# Reading a nanobody interface on a DUF3127 domain-containing protein

The target is a bacterial DUF3127 domain-containing protein, shown here as a sequence that may be one domain of it: MKILGRIAEIKGSQQVSDTFRKRSFVVEYAENPQFPEYISFELIQDRCELLDSFQPGQEVEVSFNLKGRKWVNPEGETKYFNSLQAWRIEVPNNNGEQMPAIESSTSANNSMNDEDDLPF

The binder is a nanobody, numbered sequentially along the chain shown, and the first baseline is: QVQLQESGGGSVQAGGSLRLSCVASGSVSNIYFMDWYRQAPGKQRELVAGISKTLNPFYGDFVKGRFTISRDNAKNTVYLQMDSLKPEDTAVYYCAAIELRRGAGDKTYWGHGTQVTVSS

Predicted starting complex, target first:
Amino acid sequence: MKILGRIAEIKGSQQVSDTFRKRSFVVEYAENPQFPEYISFELIQDRCELLDSFQPGQEVEVSFNLKGRKWVNPEGETKYFNSLQAWRIEVPNNNGEQMPAIESSTSANNSMNDEDDLPF
Amino acid sequence: QVQLQESGGGSVQAGGSLRLSCVASGSVSNIYFMDWYRQAPGKQRELVAGISKTLNPFYGDFVKGRFTISRDNAKNTVYLQMDSLKPEDTAVYYCAAIELRRGAGDKTYWGHGTQVTVSS
């Protein structure tokens, strides 16, 4: 699945366990400009590094999978948990189909932040 | 500046195995991710698996343990071992190499693709 939006927030990397880390970011998605949606995505493990190439305010295309978990509590109640797992972040102008990466690097920003610390 | 050459595609019967290889050449020192994508006729391109320079793998949801990605940094080569192949795995498989560019958007190089055909 893929959406076009603008990065609203980039969070720090979270070390969840000794062998697992994740990093969240928020994209403003406004199919209707009057009603923007703020969509939280997660990157896991080394895919967290994909955000080093981007910063807040930047327009991006995000490719992701829908992730869902089912959990039944001790009382037999079923709970559902959803997340959006990103696997690619691209500068717009890629049609997403067999196109080479655009090499014209517009260095609009110098993001030097290494946010490796977990906020949780 | 980075050239990718896939090999190892072909035809097998369901339940069979194939091993894909992709060799990167040219300016390869800055390649962080090497990924495999696939595209079946009439479908969108989807991530199969990816692996970082530190050998951290990432798998698409449909893989379900059937495929294994590995990488030899000394040879600039990524491998995809595909076991228990199904007719649904029939697609063109593309190698991609991702160079991270801090603050400038990443750069992706694409291979030409290799056909995998799984007959029932």

The structures and binding effects described here are all model predictions, not experimental findings.

## The far end of CDR3

What happens when threonine 108 to glutamate is tried near the end of CDR3? The swap is predicted to diminish binding, and the baseline stays as it is. Thr108 hydrogen-bonds to the target's Arg88. Glutamate should suit a positively charged partner, but the model cannot place this variant reliably, so whether the two meet is unknown. The contacts leave the loss unexplained.

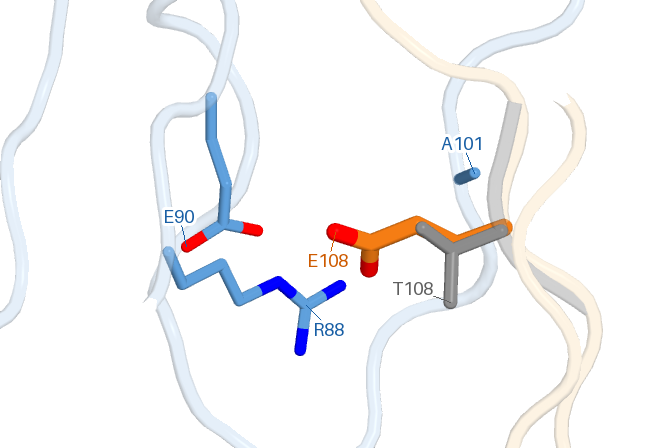
Threonine 108 to glutamate, laid onto the earlier design's pose, with the old side chain gray, the new one orange and the target's Arg88, Glu90 and Ala101 blue. The close-ups each come from a single predicted structure, whose polar contacts are dashed; the text follows the consensus of the predictions, so the two can differ.

## The glycines of CDR3

Can the loop take two larger residues at once, glycine 103 to histidine and glycine 105 to histidine? Together they are predicted to be damaging, and the baseline is kept. In the baseline, Gly103 pairs backbone to backbone with the target's Asp52, and Gly105 does the same with Ser53. No trustworthy pose emerges for the double variant. Histidine adds bulk where glycine has no side chain, which may disturb this close backbone pairing. The two swaps cannot be judged separately.

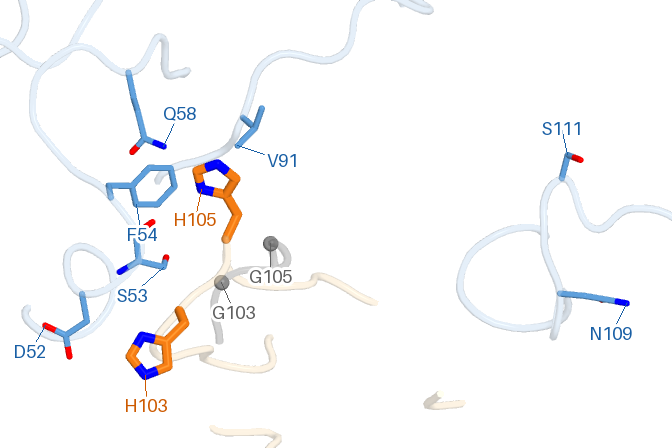
Glycine 103 to histidine and glycine 105 to histidine, with target residues including Asp52, Ser53 and Phe54.

## Position 107 and its neighbours in CDR3

What does lysine 107 to isoleucine do, two residues further along? It is predicted to boost binding, and the variant becomes the new baseline. Lys107 has no steady contact with the target, and neither does Ile107, although the binder's pose shifts. The swap trades a positive charge for a nonpolar side chain, but the contacts do not show why that should help.

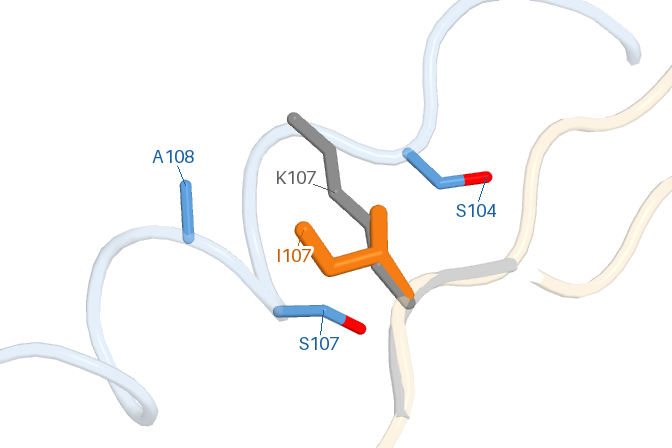
Lysine 107 to isoleucine, with the old binder laid onto the new pose, near the target's Ser104, Ser107 and Ala108.

With Ile107 in place, how does the loop respond to leucine 100 to valine combined with isoleucine 107 to threonine? This pair is predicted to be severely damaging, so both residues stay as they were. Leu100 packs on the target's Glu49 and Leu50, while Ile107 still touches nothing steadily. The variant's own contacts cannot be read with confidence. Valine is smaller than leucine and may cover Leu50 less well, but the share of the loss due to each swap is unknown.

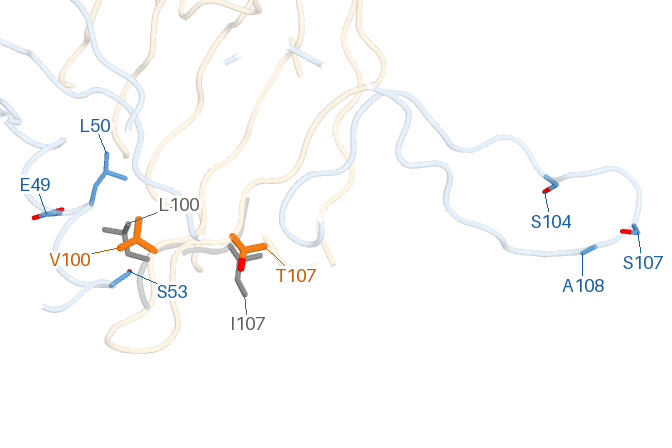
Leucine 100 to valine and isoleucine 107 to threonine, with target residues including Glu49, Leu50 and Ser53.

## From the CDR1 salt bridge to the CDR3 loop

Do aspartate 35 to glutamine, in CDR1, and glycine 103 to asparagine, in CDR3, work together? They are predicted to diminish binding by a wide margin, and the baseline holds. Asp35 forms a salt bridge with the target's Arg47, and Gly103 pairs through its backbone with Asp52. Glutamine is polar but uncharged, so it cannot replace that salt bridge, which may account for part of the loss. The modelled placement is too uncertain to say more, or to divide the blame.

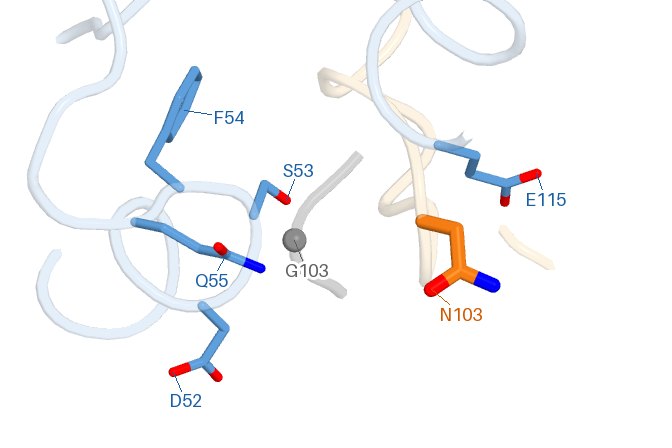
Glycine 103 to asparagine, laid onto the earlier design's pose, with target residues including Asp52, Ser53 and Gln55.

Is one small polar residue as good as another when threonine 108 goes to asparagine? The change is predicted to be heavily damaging, and Thr108 remains. Thr108 now both hydrogen-bonds to the target's Arg88 and packs against it. What Asn108 does in its place is unclear, because its pose is unreliable. Asparagine is also polar, so polarity alone does not seem to be enough here.

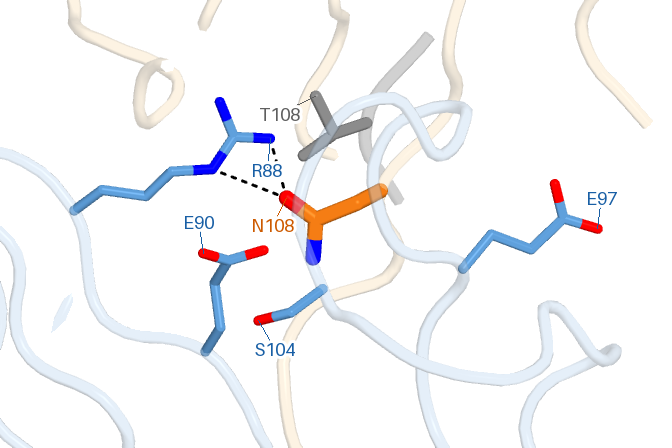
Threonine 108 to asparagine, near the target's Arg88, Glu90, Glu97 and Ser104.

What if glycine 105 to proline is tried on its own? Predicted binding falls steeply, and the baseline is unchanged. Gly105 contributes a backbone-to-backbone hydrogen bond with the target's Ser53. Proline has no backbone N–H and a more rigid backbone, so it may be unable to keep that pairing, though the model offers no dependable view of the result.

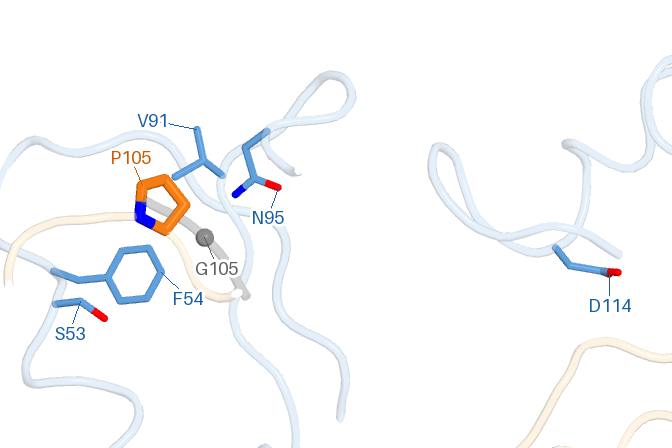
Glycine 105 to proline, with target residues including Ser53, Phe54 and Val91.

How much does the side chain at position 106 matter when aspartate 106 goes to alanine? The swap is predicted to be strongly damaging and is not carried forward. That is hard to explain, since Asp106 makes only light contact with the target's Leu50, Ser53, Phe54 and Ile89. Alanine removes a charge and most of the side chain, but with no settled pose, the cause stays open.

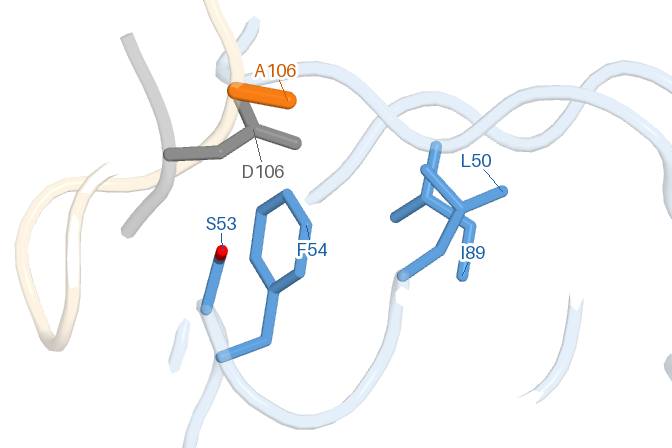
Aspartate 106 to alanine, near the target's Leu50, Ser53, Phe54 and Ile89.

Does histidine fare differently at position 105 when arginine 102 to histidine comes with glycine 105 to histidine? The double variant is predicted to diminish binding greatly, leaving the baseline in place. Arg102 only grazes the target's Asp52 and Ser53, whereas Gly105 holds its backbone pairing with Ser53. Bulk at 105 is again a plausible problem, but the new contacts are unresolved and Arg102 was changed too.

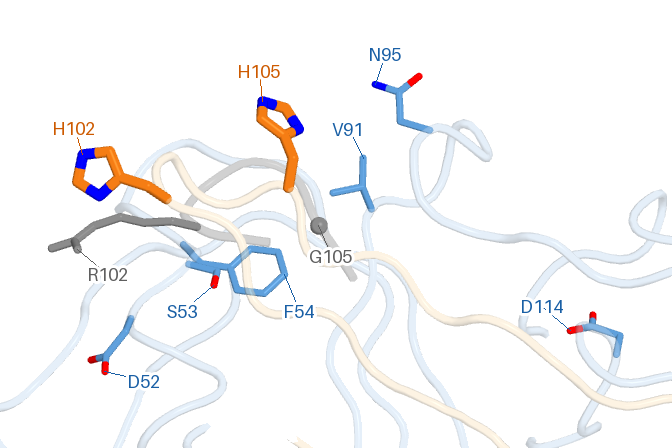
Glycine 105 to histidine and arginine 102 to histidine, with target residues including Asp52, Ser53 and Phe54.

And what of aspartate 35 to valine together with glycine 105 to proline? This combination is also predicted to be very damaging, and neither swap is kept. The baseline has Asp35 in its salt bridge with the target's Arg47 and Gly105 in its backbone bond with Ser53. Valine carries no charge to offer Arg47, a likely handicap. Proline 105 was already damaging alone, however, so the pair says little about valine itself.

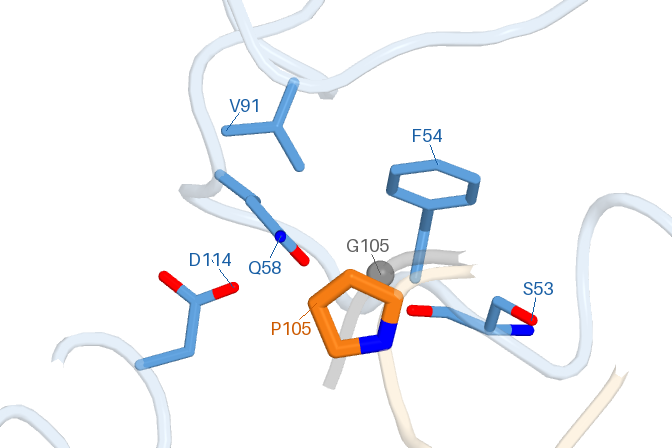
Glycine 105 to proline, laid onto the earlier design's pose, with target residues including Ser53, Phe54 and Val91.

## CDR2 beside the target's Asp46 and Arg47

In CDR2, what follows from threonine 54 to arginine? It is predicted to be advantageous, and Arg54 joins Ile107 in the new baseline. Thr54 hydrogen-bonds to the target's Asp46; Arg54 forms a salt bridge with it instead, as the pose shifts. The arginine also sits near the target's Arg21, a like charge. The attraction to Asp46 probably outweighs that repulsion.

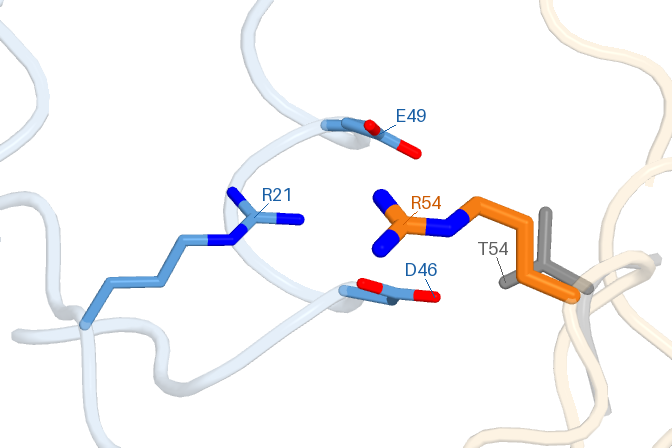
Threonine 54 to arginine, near the target's Arg21, Asp46 and Glu49.

Can the start of CDR2 be stiffened with glycine 50 to proline? The swap is predicted to diminish binding, so Gly50 stays. Both residues merely brush the target's Arg47, but the pose shifts and contacts change elsewhere. Binder residue Phe58 loses its packing on Gln85 and Trp87, while Asn56 exchanges a hydrogen bond to the backbone of Asp46 for one to its side chain. Gly103 gains a backbone pairing with Ser53. The lost aromatic packing on Trp87 may be what costs most.

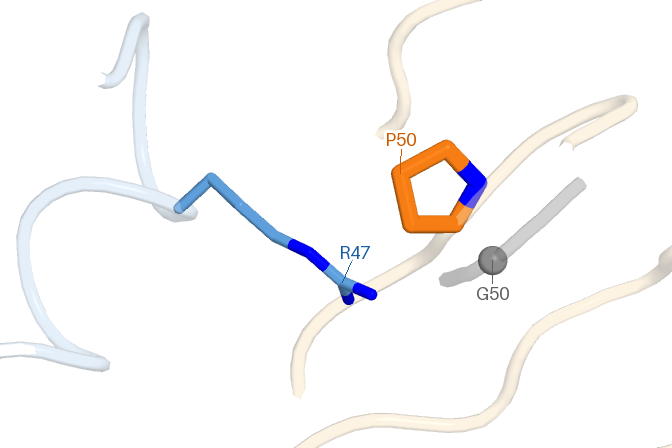
Glycine 50 to proline, near the target's Arg47.

## CDR3 between the target's Ser53 and Arg88

What do glycine 103 to threonine and threonine 108 to asparagine do as a pair? They are predicted to be severely damaging, and the baseline survives. Gly103 lightly touches the target's Asp52, Ser53 and Gln55, but Thr103 makes no steady contact. Asn108 keeps the hydrogen bond to Arg88 and loses the packing. With the pose shifted, Leu100 also comes away from Glu49 and Leu50. Losing that nonpolar contact with Leu50 is a likely part of the cost, whichever swap causes it.

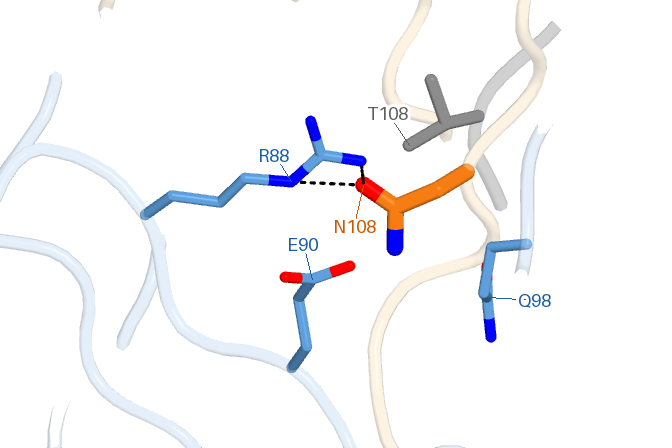
Threonine 108 to asparagine, near the target's Arg88, Glu90 and Gln98.

Does threonine 108 to glutamate behave differently now that Arg54 and Ile107 are present? It is still predicted to diminish binding, and Thr108 is retained. This time the contacts are visible: Glu108 gives up the hydrogen bond to the target's Arg88 for a salt bridge, and still packs against it. It also lies near Glu90, another negative charge. Repulsion there may offset the gain at Arg88.

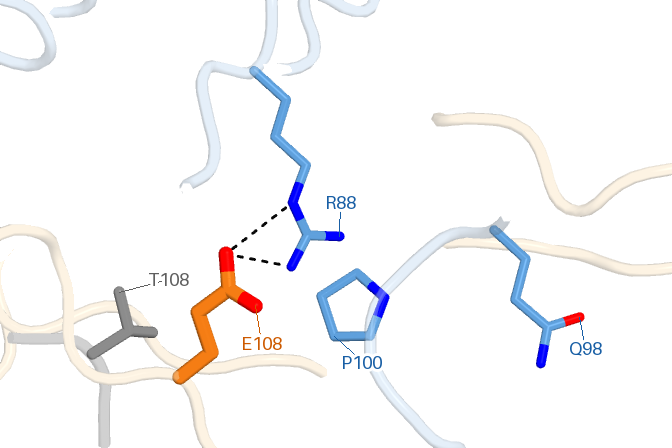
Threonine 108 to glutamate, near the target's Arg88, Gln98 and Pro100.

Would a large nonpolar side chain suit position 105, with glycine 105 to leucine? Predicted binding drops sharply, and the baseline does not change. Gly105 again starts with its backbone pairing to the target's Ser53, and the variant again lacks a dependable pose. Like histidine, leucine brings bulk to a spot where the baseline has none, which may be the difficulty.

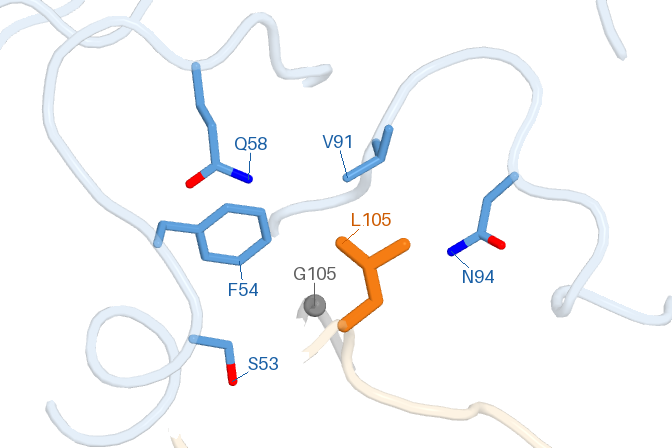
Glycine 105 to leucine, with target residues including Ser53, Phe54 and Val91.

## Phe58 on the target's strands

How does the interface take phenylalanine 58 to tyrosine, in CDR2, along with arginine 101 to asparagine, in CDR3? The pair is predicted to be tolerated, with essentially no change, and the baseline is kept. Tyr58 packs on the target's Ile44, Arg47, Gln85 and Trp87 just as Phe58 does, and adds a hydrogen bond to Gln85. Asn101 keeps the hydrogen bond that the backbone of Arg101 makes to Ser53. Preserving the aromatic ring and this backbone contact probably explains the small effect.

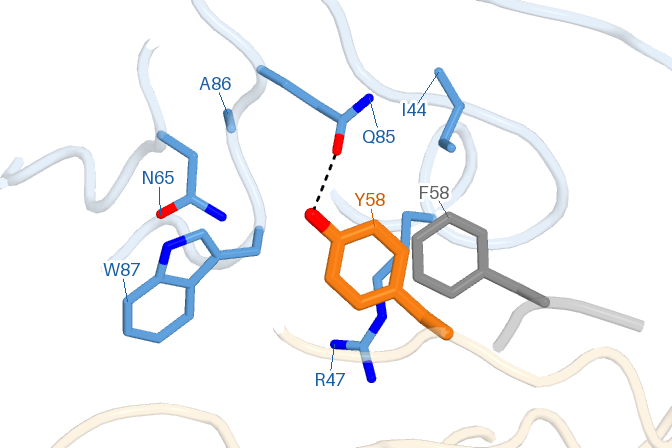
Phenylalanine 58 to tyrosine, with target residues including Ile44, Arg47, Gln85 and Trp87.

## CDR3 beside the target's Phe54 and Arg88

What if aspartate 106 to proline and threonine 108 to glutamate are made together? The pair is predicted to boost binding by a large margin, and both enter the new baseline. Asp106 had only light contacts; Pro106 packs on the target's Ser53 and Phe54. Glu108 replaces Thr108's hydrogen bond and packing with a salt bridge to Arg88. As the pose shifts, binder residue Asp61 gains a hydrogen bond to Asn65. A nonpolar ring beside Phe54 and a negative charge beside Arg88 are a sensible match, but proline 106 was never tried alone, so the gain belongs to the pair.

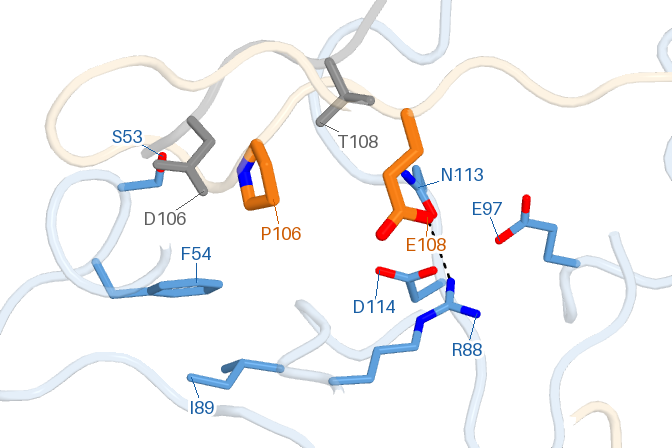
Threonine 108 to glutamate and aspartate 106 to proline, with target residues including Ser53, Phe54 and Arg88.

With Glu108 retained, can the new proline 106 go to asparagine? The variant is predicted to diminish binding, and Pro106 stays. Asn106 still packs on the target's Phe54 but not on Ser53, and its side chain hydrogen-bonds to the backbone of Ile89. Gly103 gains backbone hydrogen bonds to Asp52 and Gln55. These extra bonds do not rescue the predicted binding, perhaps because a polar side chain suits the surface of Phe54 less well than proline does.

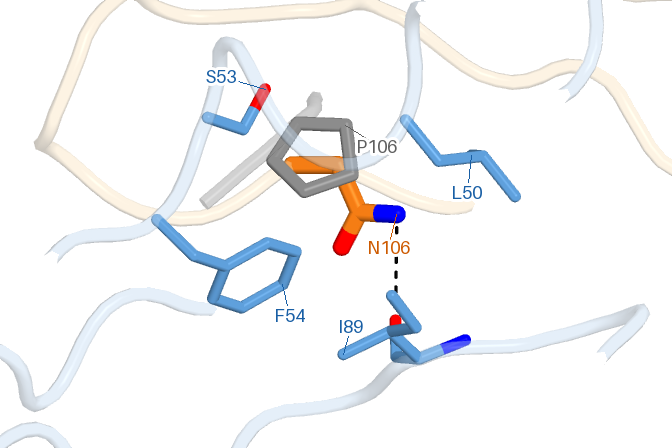
Proline 106 to asparagine, near the target's Leu50, Ser53, Phe54 and Ile89.

## CDR1 over the target's helix

Finally, what do phenylalanine 33 to aspartate and aspartate 35 to tyrosine do to CDR1? Together they are predicted to be profoundly damaging, and the baseline stands. Phe33 packs on the target's Asp46, Arg47 and Leu50, beside the salt bridge from Asp35 to Arg47. The variant's pose is not reliable, but aspartate at 33 would give up nonpolar packing and bring a negative charge towards Asp46, a probable source of trouble. The two effects remain entangled.

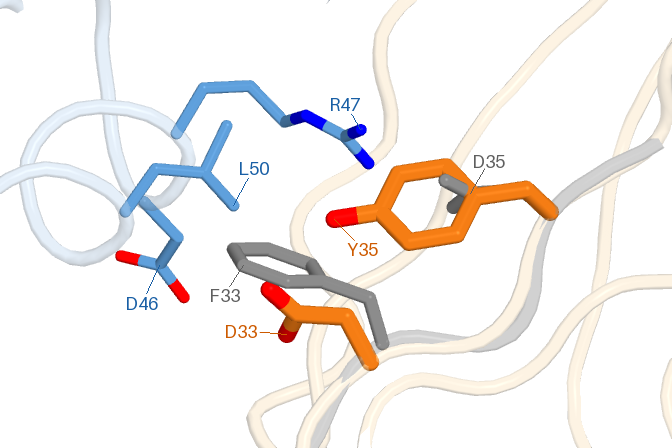
Phenylalanine 33 to aspartate and aspartate 35 to tyrosine, laid onto the earlier design's pose, near the target's Asp46, Arg47 and Leu50.

## The whole interface

The best design overall is the last baseline, which carries arginine 54, proline 106, isoleucine 107 and glutamate 108. It is predicted to bind far better than the starting nanobody: QVQLQESGGGSVQAGGSLRLSCVASGSVSNIYFMDWYRQAPGKQRELVAGISKRLNPFYGDFVKGRFTISRDNAKNTVYLQMDSLKPEDTAVYYCAAIELRRGAGPIEYWGHGTQVTVSS

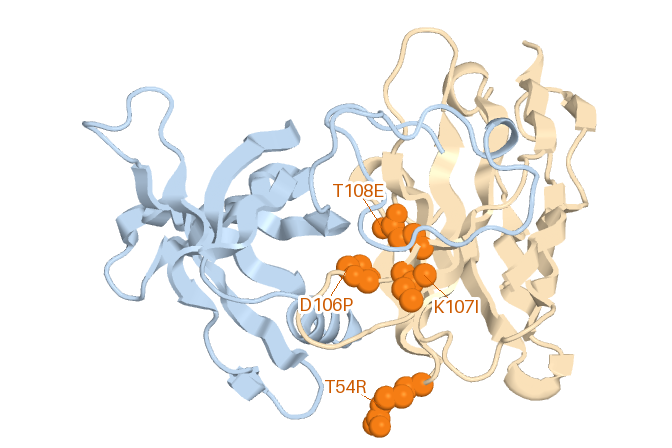
The whole final complex, with the target pale blue, the binder pale orange and the side chains that differ from the start shown as orange spheres.

## What this target wants from a binder

The predictions favor a nonpolar core framed by matched charges. Phe58 should stay aromatic, since it covers the target's Ile44 and Trp87, and tyrosine appears to serve as well. Phe33 and Leu100 cover Leu50, and the models give no encouragement to replace them, though both were changed only alongside other residues.

For charge, the target's Arg47 calls for a negative side chain, which Asp35 supplies; every variant without it does badly, always with a second swap present. Arg88 can be met by a glutamate at 108, but only with proline at 106 is that predicted to help. Asparagine at 108 is best avoided. Arginine at 54 is favored near Asp46, although its salt bridge is no longer among the contacts of the final model, so its role there is less certain.

In CDR3, glycine at 105 is the clearest requirement: proline and leucine are each predicted to be damaging alone, and histidine fails in both pairs. Gly103 is probably best kept too, though it was never tested by itself. Position 106 favors proline beside Phe54 over asparagine; alanine also did poorly in place of the original aspartate. Isoleucine is favored over lysine at 107 for reasons the contacts do not reveal.

Framework residues Tyr37 and Leu47 on Trp87, Asp61 on Asn65 and Lys67, and Trp110 on Pro100 complete the modelled interface. None was varied, so keeping them is the cautious choice rather than a tested lesson.